Designing a minibinder for a Marinobacter DUF309 protein

The binder covers a mostly helical surface on a DUF309 domain-containing protein from Marinobacter, where leucine and methionine side chains lie among polar groups, next to a loop near the start of the chain.

The target sequence: MEFLCPNHKRMFADLPLDNQQDLWLSWMEHSRSHSQQQDWDNVIALAGSAFDLACLARTRHPETMHVELTLSAIIAYRSLQMRDRAGHARQMVLRALDNLQSQTARHTGLNGYCNTDECIEVLLDASRQPGFFADYLNWPSFPFSQHRVRPARVIH

The starting binder, 80 residues long: MERIIIYNAKYAKREFKDDEKLKRFLTSEHSLRLIDIFVDEYRDSDSPAARFAKRLQELRKRGASGEEYARAVEEFLKEL

Co-folded model of the target and the binder:
Amino acid sequence: MEFLCPNHKRMFADLPLDNQQDLWLSWMEHSRSHSQQQDWDNVIALAGSAFDLACLARTRHPETMHVELTLSAIIAYRSLQMRDRAGHARQMVLRALDNLQSQTARHTGLNGYCNTDECIEVLLDASRQPGFFADYLNWPSFPFSQHRVRPARVIH
Amino acid sequence: MERIIIYNAKYAKREFKDDEKLKRFLTSEHSLRLIDIFVDEYRDSDSPAARFAKRLQELRKRGASGEEYARAVEEFLKEL
């Protein structure tokens, strides 16, 4: 499942990387606001769009935005689970893994950023997700319950 | 964010010569989301992009024609 329509995928692909990162952050911060209101449909739309944007950006810049991709994938798949859309949540995780495992992907464990292997580990281990968000987005709270730890049922 | 609003307008003008198709793009989900977020984040700005975004919100409220949307895009891009 994809969230960006073809016209907006083309438009956003032409943006400079810093504008793509700014847009990603804007969508994620608005998704946080919706999560606080338990408005999961808007969280899915915003975080899903942010994930698609990160995928677009990595087409030209495969050495970056792996953390952003992972963060938006987590919000999107967990919100799909909140809406009992388990099949779509599984598809979201598989899309994220496929991107992070691509042969063109580069590890960027420089300057305090984790590498793609660490992103894969966080994506598959829900207990690590709140700390990951605290490290990279400084969110005051993680919007999902920890005793709902069943995110890594995805088998490749 | 201002550059993204400019790109949205330039893409609309370049890709859609039919005014109703141009309106359909500018009123599509992601275009509306861009505009609404931009107006919310930059409500005190007087930039050409801020005025354009507010104008698009007004056109949406009125159910304006594709011709009015096309004019709004053209006038915005001329200010740049």

Every structure and outcome here is computed, and none comes from a binding measurement. Each mutant is made from the best design so far and compared with it.

1. Is the H30P mutant predicted to bind more strongly? Result: No, it appears weaker. In helix 3, binder His30 rests against target Leu4 and His8 and hydrogen-bonds to Ser49. Proline cannot make that bond and may strain the helix, though its own position is uncertain.

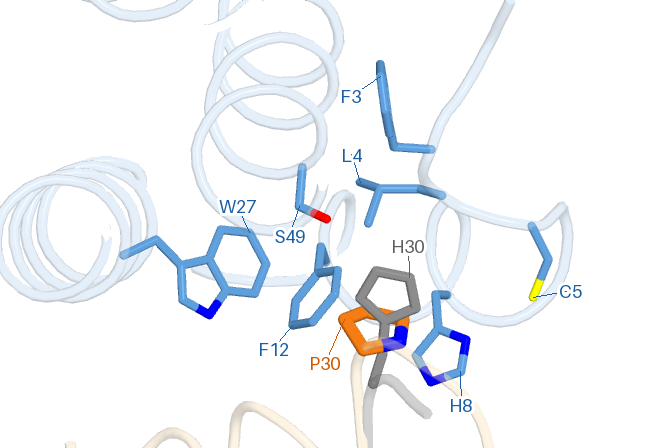
H30P near target Leu4, His8 and Ser49, with the old side chain gray, the new one orange and target residues blue. Only one of the repeated predictions is pictured each time, with dashes for its possible hydrogen bonds; the description keeps to bonds found in a majority of the models.

2. Should H30N bind worse than the best design so far? Result: No, it is predicted to bind far better, and is carried forward. Asparagine keeps the contacts with target Leu4 and His8 but trades the Ser49 bond for hydrogen bonds to the backbone of Phe3 and Cys5. Its short amide seems well matched to this loop.

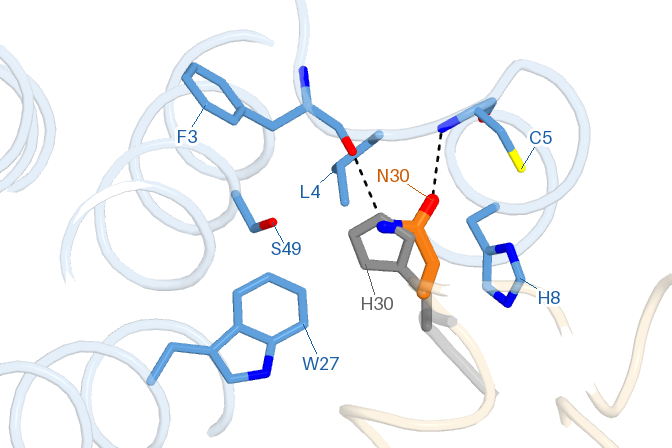
H30N beside target Phe3, Leu4, Cys5 and His8.

3. Keep or cut Y7F with S31F? Result: Cut; predicted binding worsens greatly. Binder Tyr7 in helix 1 touches target Asp14 and Leu15, while binder Ser31 in helix 3 hydrogen-bonds to target His8. Both hydroxyls disappear and no reliable binding arrangement emerges, so either edit could be responsible.

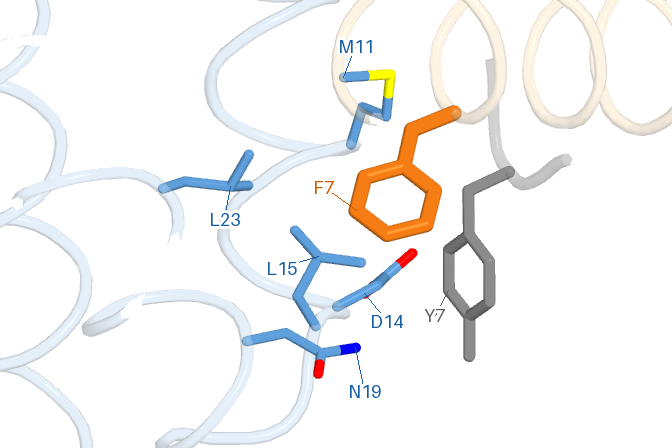
Y7F beside target Met11, Asp14 and Leu15.

4. Does R24E gain or lose affinity? Result: Neither; predicted affinity is about the same, and the edit is not adopted. This helix 2 position makes no lasting target contact with either side chain, which probably explains why reversing its charge matters little.

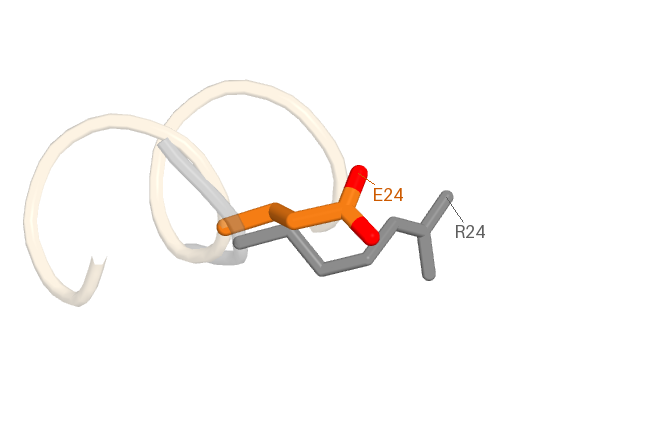
R24E, with no target residue close enough to draw.

5. Is Y7F with F25D predicted to bind more strongly? Result: No, it appears far weaker, and cannot be placed reliably. Binder Phe25 in helix 2 lies against target Asn7 and His8. A small, charged aspartate is probably a poor substitute for that ring, although Y7F may contribute.

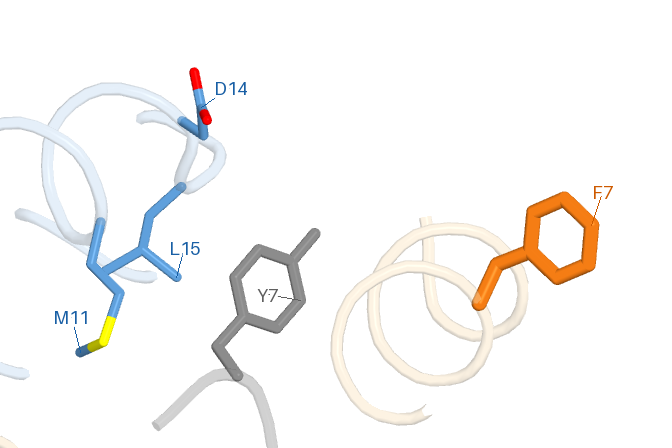
Y7F overlaid on the earlier pose, near target Met11, Asp14 and Leu15.

6. Should F25I bind worse? Result: Yes, far worse in the prediction, with no dependable pose. This single edit shows that binder Phe25 matters in its own right. Isoleucine is also hydrophobic, so the flat ring's fit against target Asn7 and His8 seems important.

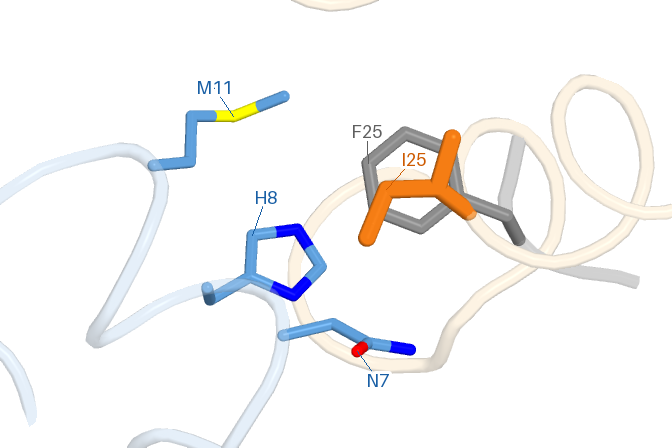
F25I beside target Asn7, His8 and Met11.

7. What is the call on S31Q? Result: Cut; modelled binding falls sharply. Glutamine can form hydrogen bonds, but may be too long for the spot where binder Ser31 meets target His8. The mutant's placement is too uncertain to confirm this.

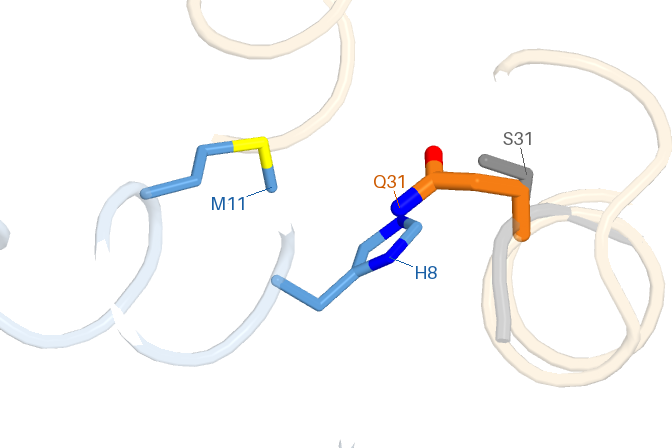
S31Q overlaid on the earlier pose, near target His8 and Met11.

8. Does R3K with N30Y gain or lose affinity? Result: It loses a great deal of predicted affinity. Binder Arg3 in helix 1 touches target Pro16, and binder Asn30 bonds to the target's loop backbone. No convincing complex forms afterward. Bulky tyrosine is the likelier culprit, but the edits are not separated.

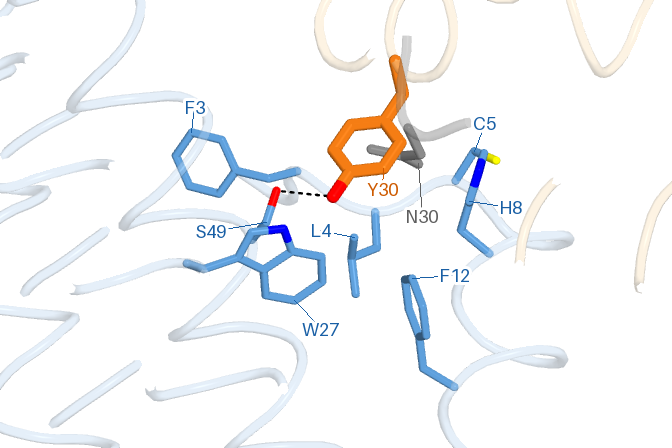
N30Y beside target Phe3, Leu4, Cys5 and His8.

9. Is Y7H with E41D predicted to bind more strongly? Result: Yes, it appears stronger, and both edits are carried forward. Binder His7 keeps the target Leu15 contact, leaves Asp14, and now touches Met11 and hydrogen-bonds to its backbone. In helix 3, the shorter acid at binder position 41 switches its hydrogen bond from target Ser26 to target His30. Either new bond could help.

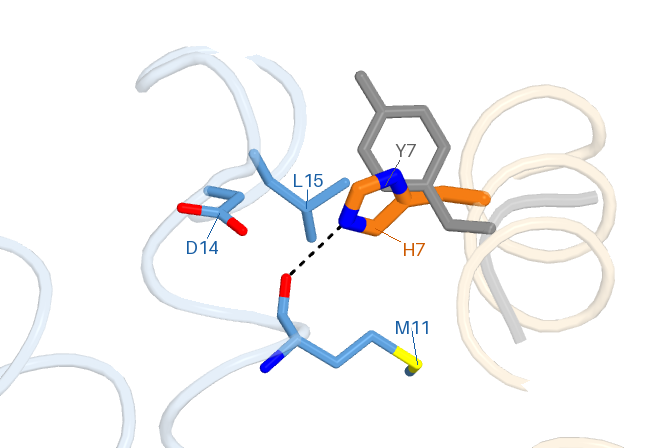
Y7H beside target Met11, Asp14 and Leu15.

10. Should H7M with I37N bind worse? Result: Yes, it is expected to bind far worse. Binder Met7 still touches target Leu15 but cannot reproduce histidine's bond to the Met11 backbone. In helix 3, binder Asn37 keeps isoleucine's contact with target His30 and adds a hydrogen bond. The lost backbone bond or the more polar position 37 may be the cost.

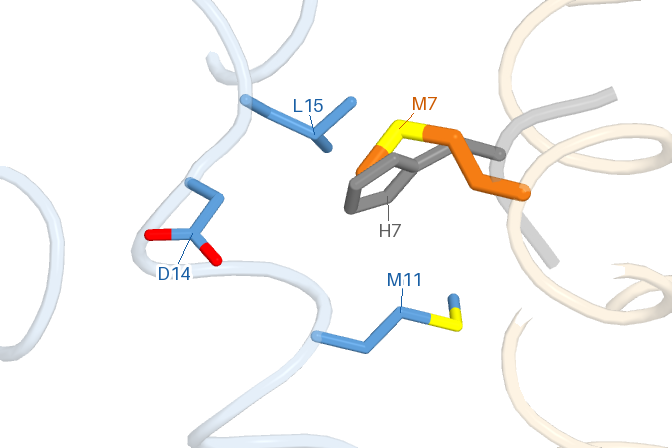
H7M beside target Met11, Asp14 and Leu15.

11. Keep or cut Y11N with D41H? Result: Cut; predicted binding is much poorer, and the pose is unresolved. Binder Tyr11 in helix 1 spreads over target Asn7, Arg10 and Met11, hydrogen-bonding to Asn7 and Arg10. Asparagine probably covers too little of this patch, while D41H removes the acid that pairs with target His30.

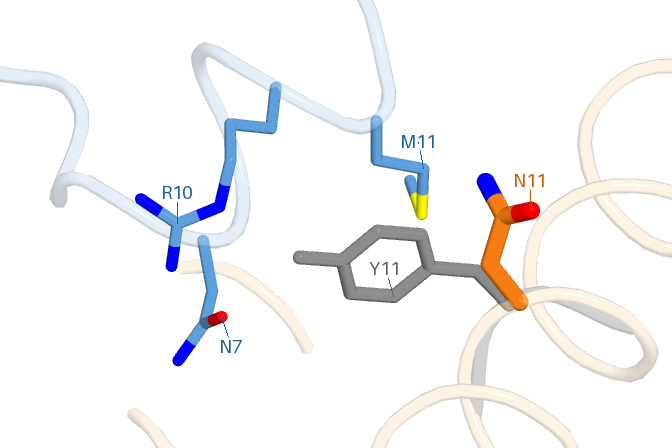
Y11N overlaid on the earlier pose, near target Asn7, Arg10 and Met11.

12. Does I4T with L34Y gain or lose affinity? Result: It loses heavily in the model. The binder shifts, and position 4 in helix 1 gives up target Leu15, Asn19 and Leu23 for a hydrogen bond to Trp27. In helix 3, binder Leu34 only grazes the target, whereas Tyr34 meets target His8 and Phe12 and bonds to Ser49. These new contacts may reflect displacement more than a better fit.

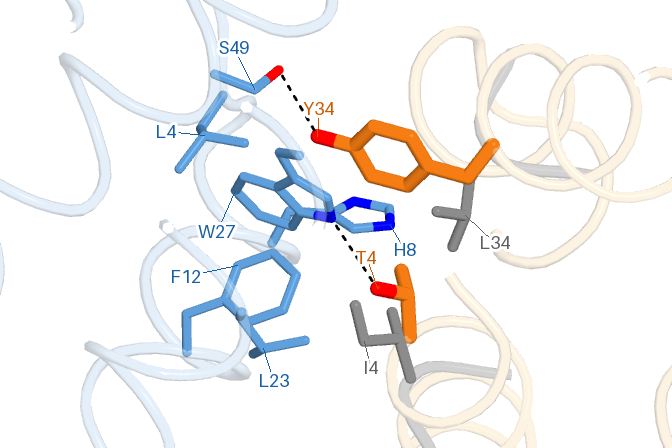
I4T and L34Y near target His8, Phe12, Trp27 and Ser49, with the old binder overlaid on the new pose.

13. Is Y11E with D41Y predicted to bind more strongly? Result: No, it appears far weaker. Glutamate might seem a natural partner for target Arg10, but no trustworthy pose supports that. The binder again loses both its ring at position 11 and its acid facing target His30, and either could matter.

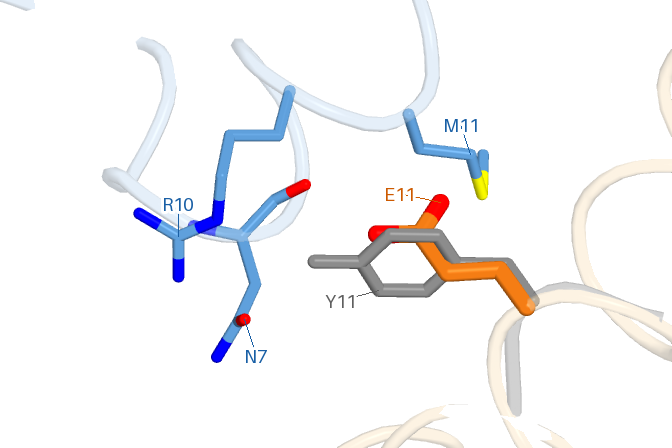
Y11E overlaid on the earlier pose, near target Asn7, Arg10 and Met11.

14. Should F25L bind worse? Result: Yes, it is predicted to be worse. Leucine merely brushes target Asn7 and His8, and binder Tyr11 loses its hydrogen bonds to target Asn7. As with isoleucine, a hydrophobic side chain without the ring seems insufficient.

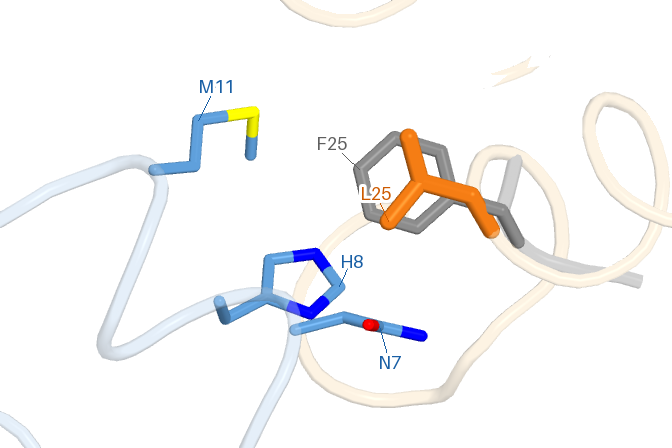
F25L beside target Asn7, His8 and Met11.

15. What is the call on N30K with I37Y? Result: Cut; computed binding drops steeply. Lysine lacks the amide that bonds to target Phe3 and Cys5, and tyrosine adds bulk beside target His30. With no clear pose, both remain plausible causes.

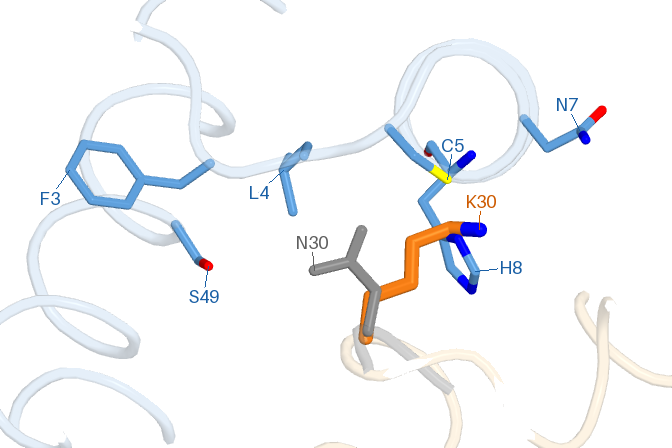
N30K overlaid on the earlier pose, near target Phe3, Leu4, Cys5 and His8.

16. Does N8F with Y11W gain or lose affinity? Result: It gains predicted affinity, and both edits are carried forward. In helix 1, binder Phe8 touches target Met11 as asparagine does, but offers a more hydrophobic face. Binder Trp11 still covers target Asn7, Arg10 and Met11, exchanging tyrosine's hydrogen bonds for one to Asp14. Binder Glu15 also gains a salt bridge to target Arg10. Better burial of target Met11 may help, though neither edit can be credited alone.

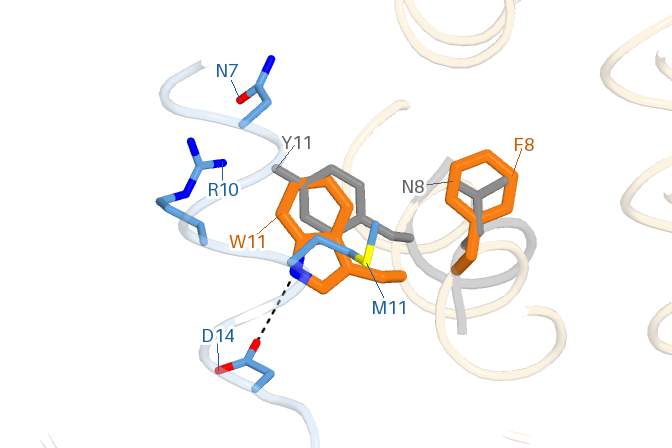
N8F and Y11W beside target Asn7, Arg10, Met11 and Asp14.

17. Is F25L with I37W predicted to bind more strongly? Result: No, it appears far weaker. Binder Trp37 reaches beyond target His30 to Trp27 and Leu46, but binder Leu25 again scarcely meets target Asn7 and His8, and the salt bridge to Arg10 disappears. F25L is unfavorable alone in an earlier design, so tryptophan's share is unclear.

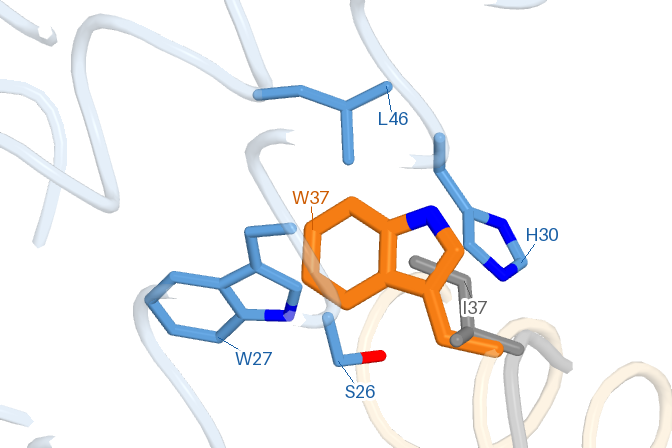
I37W beside target Trp27, His30 and Leu46.

18. Should R3E with I4V bind worse? Result: No, predicted binding is about the same, and neither edit is adopted. Binder position 3 loses its salt bridge to target Asp18, and binder Val4 keeps target Leu15 but loses Asn19 and Leu23. The contacts do not explain why this costs so little.

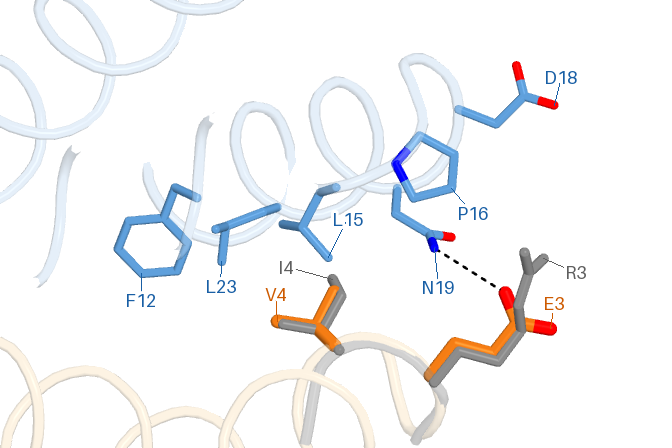
R3E and I4V near target Leu15, Asp18, Asn19 and Leu23.

19. Keep or cut I4W with W11Y? Result: Cut; predicted binding worsens greatly. Binder Trp4 retains target Leu15 and Leu23 but loses Asn19. Binder Tyr11 bonds to target Asn7 instead of Asp14, and the salt bridge to Arg10 is lost. Tyrosine serves earlier designs adequately, so bulk at position 4 may share the blame.

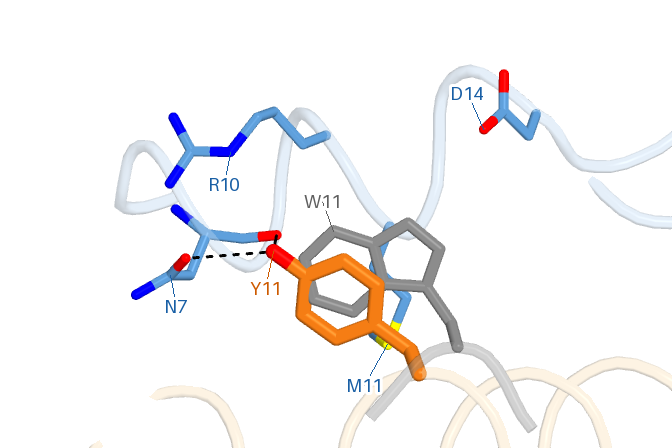
W11Y beside target Asn7, Arg10, Met11 and Asp14.

The best design overall is mutant 16, which carries Y7H, N8F, Y11W, H30N and E41D. It is predicted to bind far better than the start, with a confidently modelled interface.

Its sequence: MERIIIHFAKWAKREFKDDEKLKRFLTSENSLRLIDIFVDDYRDSDSPAARFAKRLQELRKRGASGEEYARAVEEFLKEL

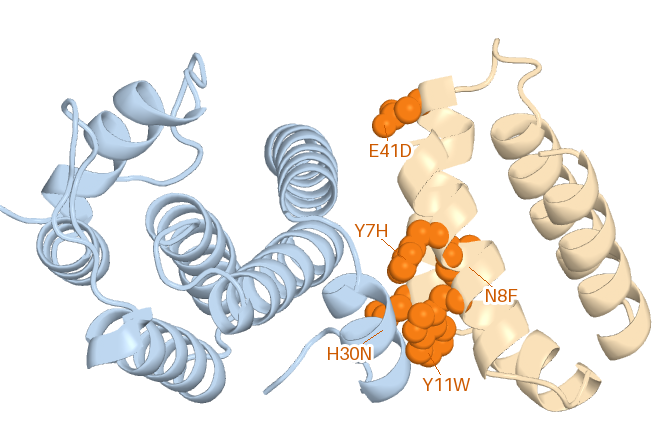
The final complex, with the target pale blue, the binder pale orange and side chains that differ from the start as orange spheres.

What does this target want from a binder? The clearest predictions, from single edits, favor asparagine at binder position 30 to bond with the backbone of target Phe3 and Cys5, a small serine at 31 for target His8, and phenylalanine at 25 against target Asn7 and His8.

Paired edits give less certain support to histidine at binder position 7, phenylalanine at 8 and tryptophan at 11, all around target Met11, and to isoleucine at 37 and aspartate at 41 facing target His30. Binder positions 3 and 24 appear tolerant of charge reversal, and position 4 seems to suit isoleucine or valine.

The predictions argue against proline at binder position 30, long or bulky side chains at 30 and 31, and removing the rings at 11 and 25. They also caution against chasing new contacts with large rings at 34 or 37, since mutants carrying these alongside another edit fare much worse.